# A helical minibinder against a HIT family protein

The target was a HIT family protein, with this sequence: MSFHLNERLAAGGFDFGTLGICRVLLKDNAVFPWFLLVPEVDAHITELHQLDSNDYTSVSFTIRQISNFVDSHFNPDKLNVAAIGNIVPQLHIHIVARSSSDPAWPGVVWGCPQKRNYNKEETLAIHEAYLQSLT

The starting design was an 84-residue minibinder: PSSEIREVIEKIERQLAEMEEALKDPAKDKEFDRLFQEILASLKELKALNKAAGNDPEVEKIIKELSATLIAIQRKYVIERFMN

The site combined two parts of the target: a strand and adjoining loop running from Asp15 to Gly20, with Arg23 nearby, and the terminal helix leading to Thr135. The binder met these surfaces mainly with its second and third helices. All structures and outcomes described here were computed by a predictive model, and none was tested experimentally.

Each variant was made from, and compared with, the best design up to that point, called the parent sequence.

## The chain ends

Lys47Ala underperformed the starting design in silico. In the binder's second helix, Lys47 had hydrogen-bonded to the backbone of target Thr135. Alanine has neither the reach nor a side-chain donor for that bond, and the variant could not be placed reliably, suggesting that the lysine helped anchor this edge.

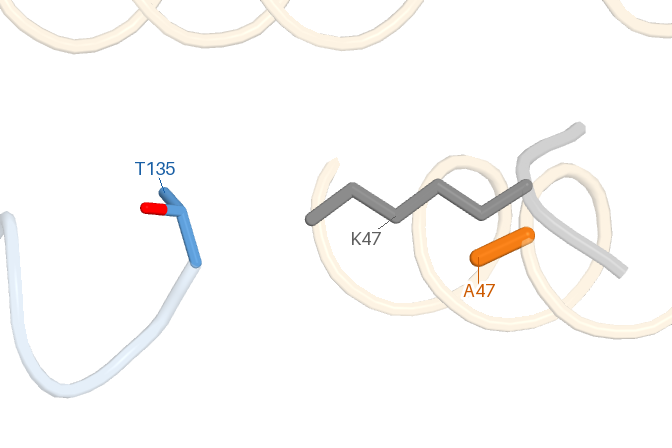
Lys47Ala near target Thr135, with the old side chain in gray, the new one in orange and the target in blue. The close-ups each come from a single predicted structure, whose polar contacts are dashed; the description keeps to bonds found in a majority of the models.

Asn84Ala performed about as well as the parent sequence and was not kept. The binder's last residue made no persistent contact with the target as either asparagine or alanine, so there was probably little to lose.

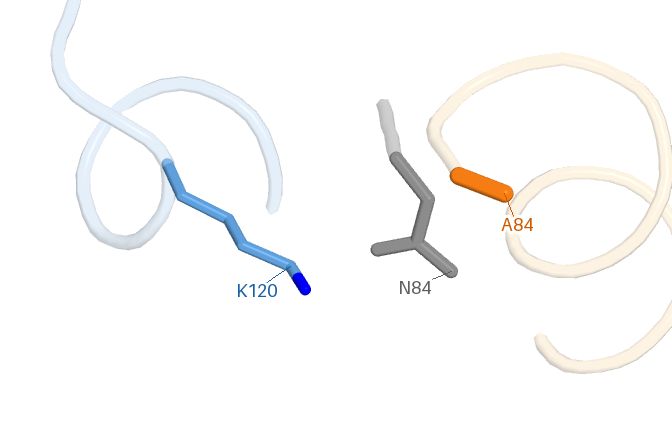
Asn84Ala, shown with target Lys120.

## The strand and the helical face

Asp33Met underperformed in silico. Asp33, in the binder's second helix, had rested against target Thr18 and formed a salt bridge with target Arg23. Methionine removed the charge and added a long, flexible chain, and the binding mode became uncertain.

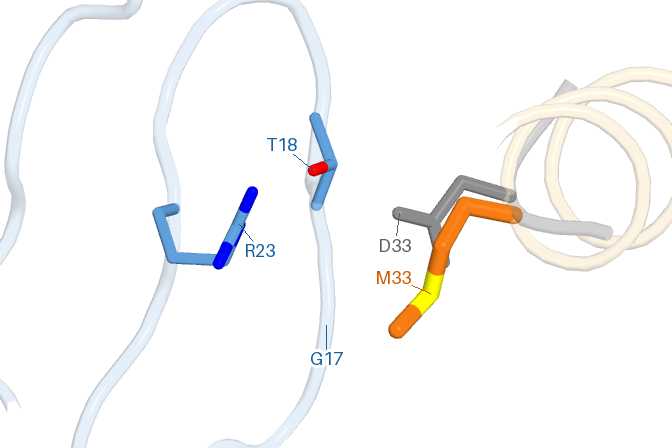
Asp33Met beside target Gly17, Thr18 and Arg23.

The triple substitution Ile71Met/Arg75His/Phe82Pro underperformed by a wide margin. Along the binder's third helix, Ile71 had lain against target Leu131, Gln132 and Thr135, Arg75 had grazed target Glu128 and Leu131, and Phe82 had met target Asp15. No dependable arrangement emerged for the variant. Proline may have disturbed the end of the helix, but the three effects could not be separated.

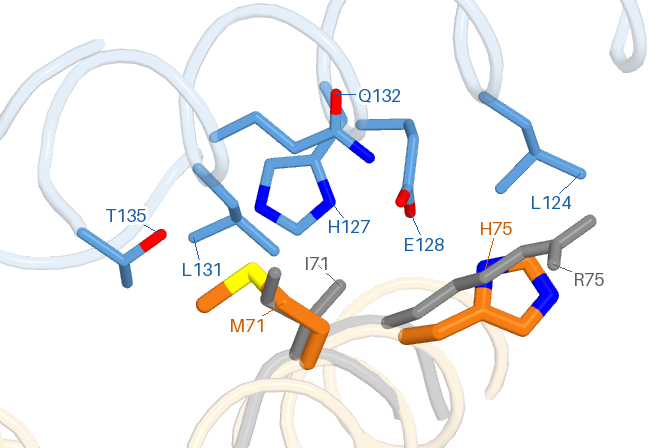
Ile71Met and Arg75His, with the variant laid onto the earlier pose, near target Leu124, His127, Glu128, Leu131, Gln132 and Thr135.

With Asp33Tyr, the design underperformed severely. The binder gave up its salt bridge to target Arg23, and its position on the target was again unresolved. A rigid aromatic ring was perhaps too bulky for the space beside target Thr18.

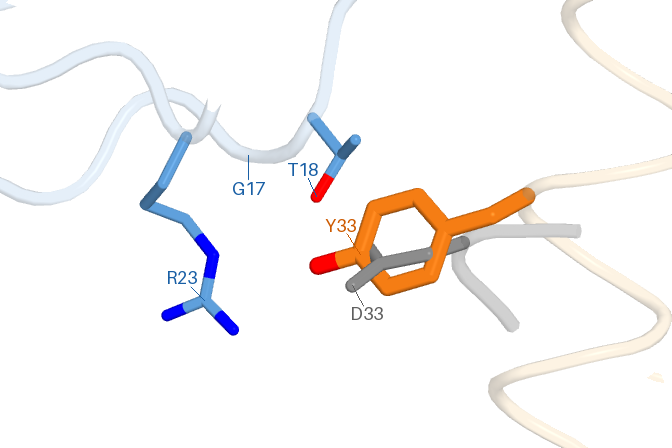
Asp33Tyr beside target Gly17, Thr18 and Arg23.

Phe36Ala came out level with the parent sequence in silico and was not retained. The ring, on the binder's second helix, had touched target Leu131 and Leu134, whereas alanine made no lasting contact. Meanwhile, binder Asp33 gained hydrogen bonding to target Thr18, and binder Ser67 reached target Thr135. These adjustments may have offset the lost hydrophobic surface.

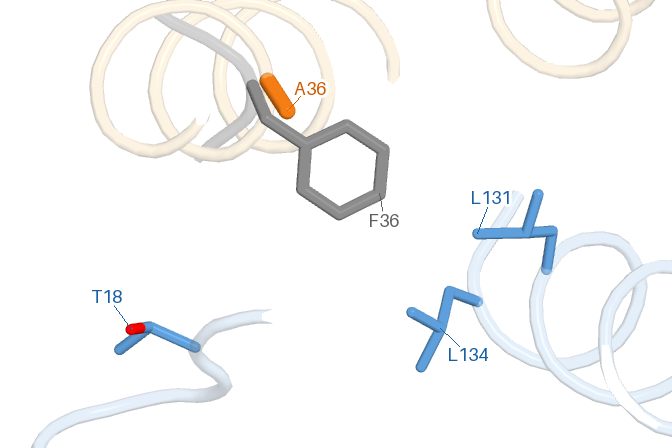
Phe36Ala among target Thr18, Leu131 and Leu134.

Asp33Val outperformed the parent sequence and was carried forward. Valine kept the contact with target Thr18 without the salt bridge, so that charge pair was dispensable. Elsewhere, binder Ser67 met target Thr135 and binder Arg75 settled against target His127 and Leu131, while binder Phe36 and Met83 lost target Leu131 and Leu124, respectively. Unlike methionine or tyrosine, compact valine may have fitted the strand while letting the binder reseat.

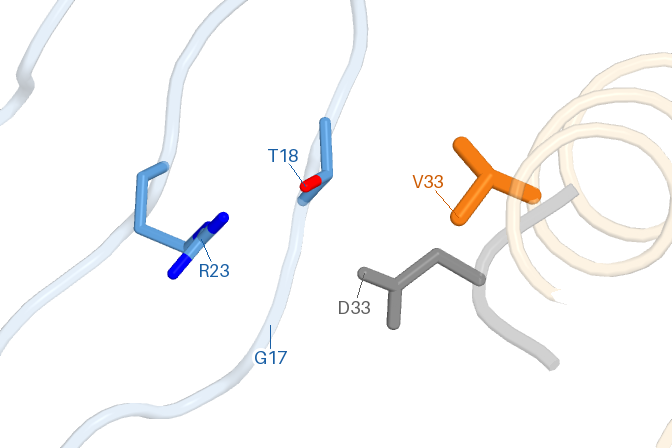
Asp33Val beside target Gly17, Thr18 and Arg23.

## Around the tip of the target helix

Leu70Asn greatly underperformed in silico. Leu70, in the binder's third helix, had only brushed target Thr135, yet the variant had no well-defined placement. So marginal a contact did not explain the result. The leucine may have supported the binder's own hydrophobic packing, a role that polar asparagine would fill poorly.

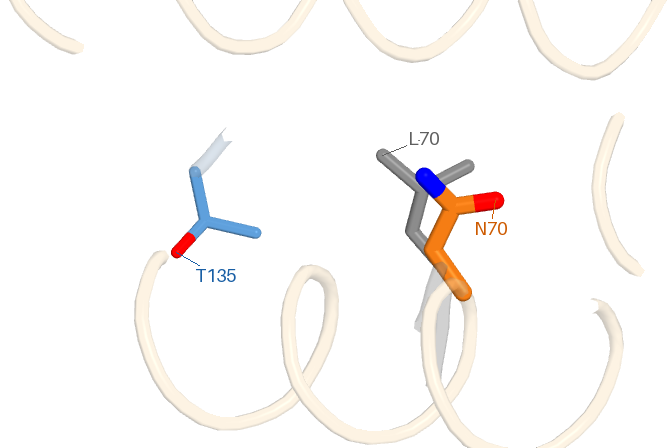
Leu70Asn near target Thr135.

Leu40Lys also underperformed heavily. Leu40, on the binder's second helix, had made a hydrophobic contact with target Leu134, and with lysine the complex could not be modelled with confidence. The likely cost was burying a charge in a nonpolar patch.

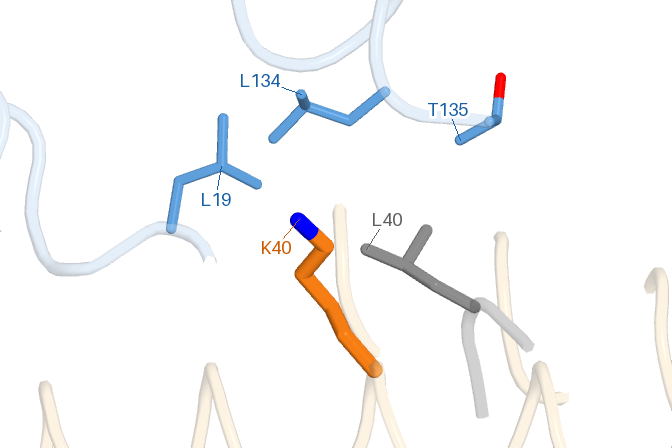
Leu40Lys among target Leu19, Leu134 and Thr135.

## The Gly20 loop and the Leu124 patch

Gln37Asn strongly outperformed the parent sequence in silico and replaced it. By this stage Gln37, in the binder's second helix, was hydrogen-bonded to the backbone of target Gly20. Asparagine preserved that bond and also nestled against the glycine. Being one methylene shorter, it plausibly offered the same amide chemistry with a closer fit and less flexibility to give up.

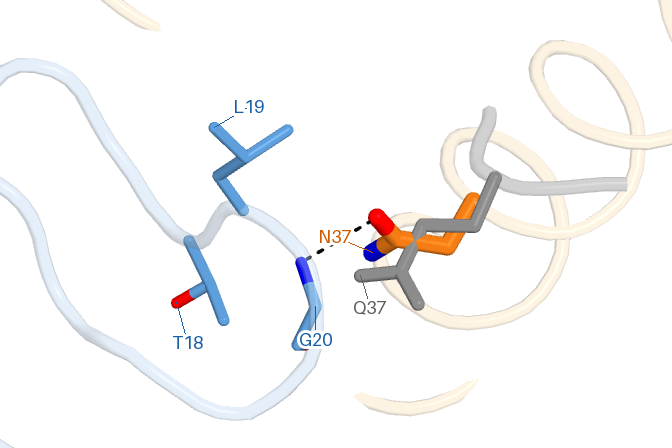
Gln37Asn against target Thr18, Leu19 and Gly20.

Next, Arg75Met outperformed its parent sequence and was adopted. Binder Arg75 had contacted target His127 and Leu131 and formed a salt bridge with target Glu128. Methionine instead lay across target Leu124, His127 and Glu128. Binder Phe36 traded target Leu134 for Leu131, and binder Met83 moved from target Phe16 and His127 to Leu124. Nonpolar coverage of this helical face appeared to be worth more than an ion pair that water could compete for.

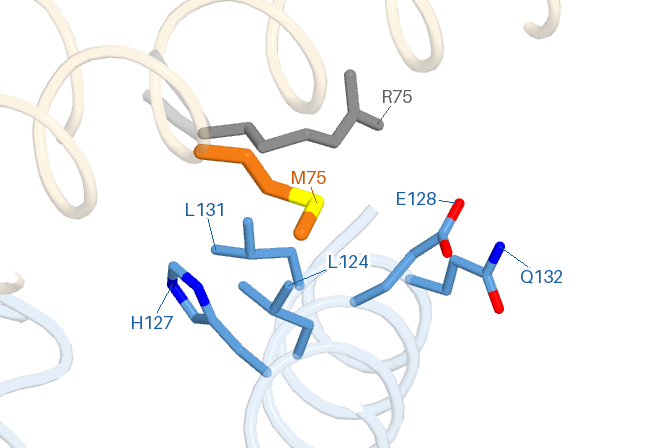
Arg75Met against target Leu124, His127, Glu128, Leu131 and Gln132.

Gln74Met/Ile79Met/Met83Gln underperformed in silico. The binder's new methionines kept the old contacts, position 74 with target Leu131 and position 79 with target Leu124. Binder Gln83, however, left target Leu124 and only skimmed Lys120. Binder Val33 also lost target Thr18, and binder Asn37 lost its bond to target Gly20. Both ends of the site seemed to loosen, though no single substitution could be blamed.

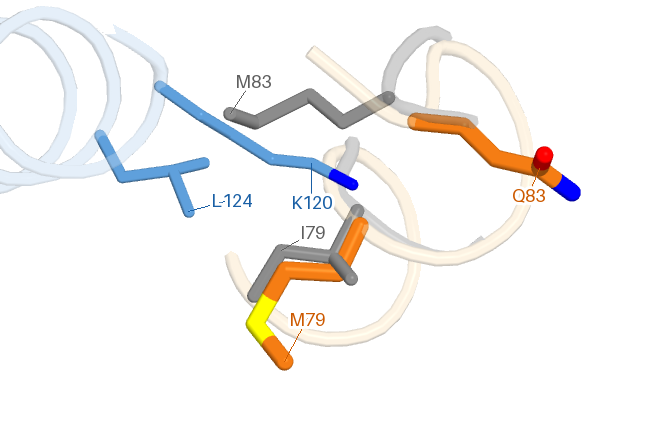
Met83Gln and Ile79Met near target Lys120 and Leu124, with the old binder laid onto the new pose.

## Along the strand and across to His127

Val33His underperformed by a large margin. Histidine still touched target Thr18, while binder Val78 lost target Phe16 and binder Phe36 regained target Leu134. These modest shifts hardly accounted for the drop, but together with the tyrosine result they suggested that rings fitted poorly here.

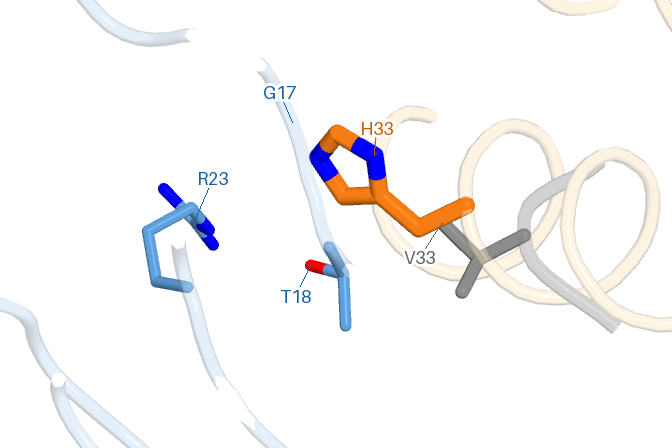
Val33His beside target Gly17, Thr18 and Arg23.

Phe82His, too, markedly underperformed in silico. At the end of the binder's third helix, phenylalanine had leaned on target Asp15, which histidine scarcely reached, and binder Val78 again lost target Phe16. The larger, less polar ring probably covered this end of the strand better.

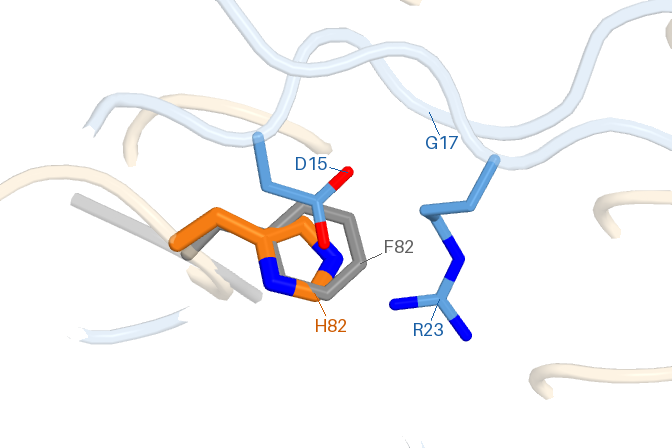
Phe82His near target Asp15, Gly17 and Arg23.

For Phe36Leu, the result was a steep underperformance. Binder Phe36 had been touching target Leu131, and the leucine variant found no convincing placement. Size alone was no explanation, since alanine had been tolerated. Leucine's branched shape may have fitted badly, or the interface may have come to depend on the ring since that earlier parent sequence.

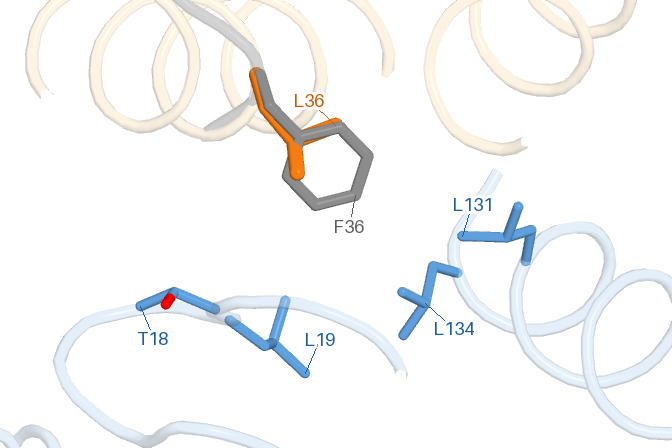
Phe36Leu, with the variant laid onto the earlier pose, among target Thr18, Leu19, Leu131 and Leu134.

Val8Leu/Val33Glu/Gln74His outperformed in silico and became the parent sequence. Position 8, in the binder's first helix, had no regular contact with the target before or after. Where valine had simply touched target Thr18, binder Glu33 lay along Gly17 and Thr18, hydrogen-bonded to Thr18 and formed a salt bridge with Arg23. Binder His74 kept glutamine's contact with target Leu131 and added a hydrogen bond to target His127.

Binder Asn37 also gained a bond to target Thr18 and a contact with Leu19, although binder Ile71 and Val78 lost target Thr135 and Phe16, respectively. The richer polar network was a plausible source of the gain, but this variant did not isolate any one substitution.

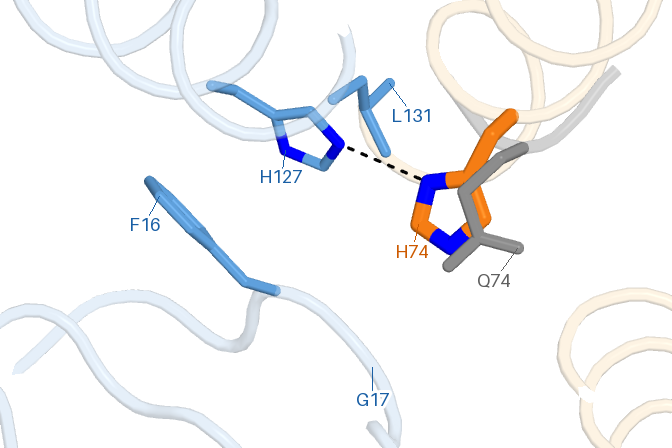
Gln74His near target Phe16, Gly17, His127 and Leu131.

## The Thr135 edge and the Thr18 network

Leu70Val roughly matched the parent sequence, which was retained. Like leucine, the binder's valine made only glancing contact with target Thr135. A smaller hydrophobic side chain apparently served equally well.

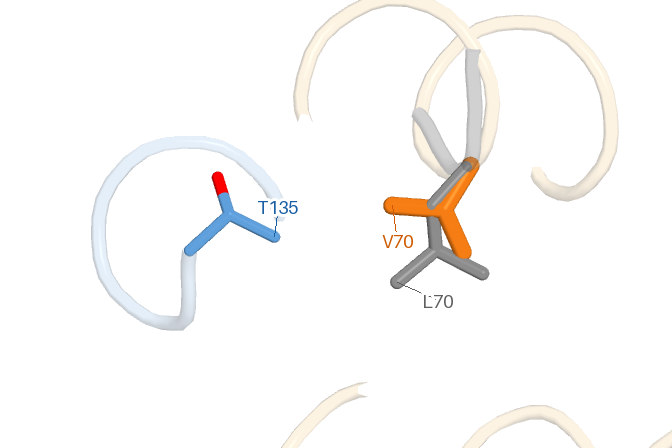
Leu70Val near target Thr135.

Leu70Glu underperformed in silico. The faint contact with target Thr135 persisted, but binder Glu33 and Asn37 lost hydrogen bonds to target Thr18, and the salt bridge to target Arg23 disappeared. Taken with asparagine and valine, this suggested that a nonpolar residue at position 70 helped hold the binder's helices in register.

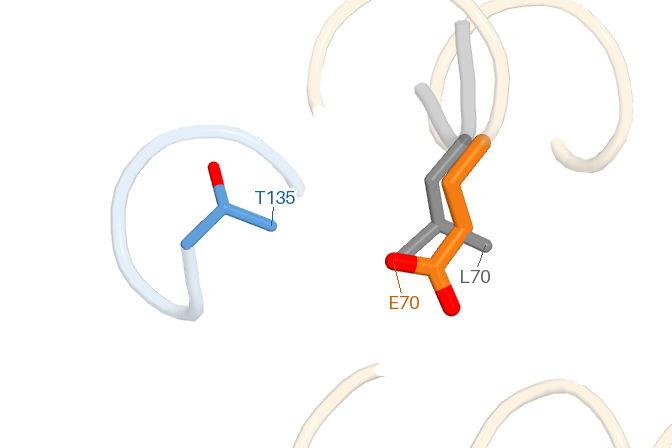
Leu70Glu near target Thr135.

Glu33Leu underperformed the parent sequence. Leucine still covered target Gly17 and Thr18 but could make neither the hydrogen bond to Thr18 nor the salt bridge to Arg23, and binder Asn37 lost a bond to target Thr18 as well. In this background, glutamate's polar end appeared to contribute beyond filling space.

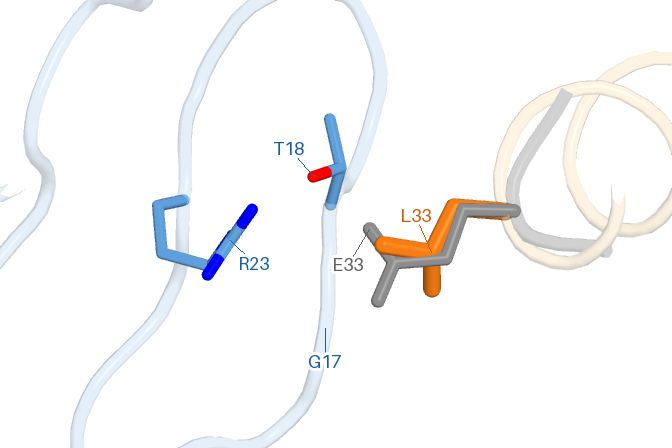
Glu33Leu beside target Gly17, Thr18 and Arg23.

## What the target wants from a binder

The best design carried Val8Leu/Asp33Glu/Gln37Asn/Gln74His/Arg75Met. It far outperformed the starting design in silico, and its interface was predicted with confidence.

Its sequence was: PSSEIRELIEKIERQLAEMEEALKDPAKDKEFERLFNEILASLKELKALNKAAGNDPEVEKIIKELSATLIAIHMKYVIERFMN

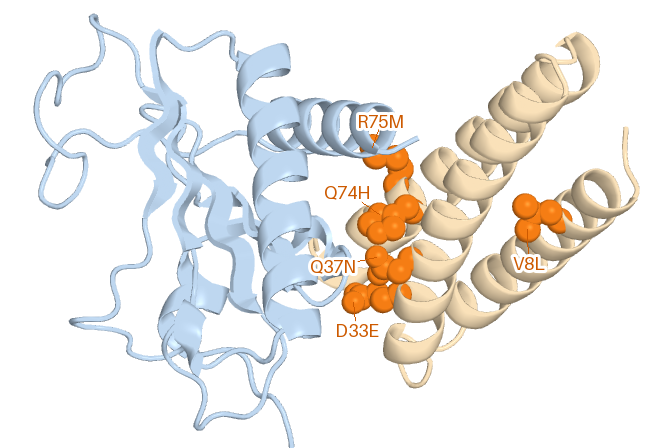
The final complex, with the target in pale blue, the binder in pale orange and the side chains that differ from the start as orange spheres.

At the target's strand and loop, the predictions favored well-fitted polar groups. Binder Asn37, bonded to the backbone of target Thr18 and Gly20, gave the largest gain from a single substitution. Binder position 33 was served by glutamate reaching target Thr18 and Arg23, or earlier by compact valine. Phenylalanine was preferred over histidine at binder position 82, against target Asp15.

Along the target helix, the predictions favored mainly nonpolar coverage: binder Met75 across target Leu124 to Leu131, and binder Leu40 against target Leu134. Binder Phe36, Ile71, Val78, Ile79 and Met83 completed this surface, although the evidence for Phe36 was mixed and the others were not tested singly. Binder Lys47 appeared to secure the backbone of target Thr135, and binder His74 bonded to target His127, though its separate value remained unknown.

The predictions argued against rings, methionine or leucine at binder position 33, leucine at 36, lysine at 40 and alanine at 47. They also disfavored polar or charged residues at binder position 70, which did best as leucine or valine despite having almost no contact with the target.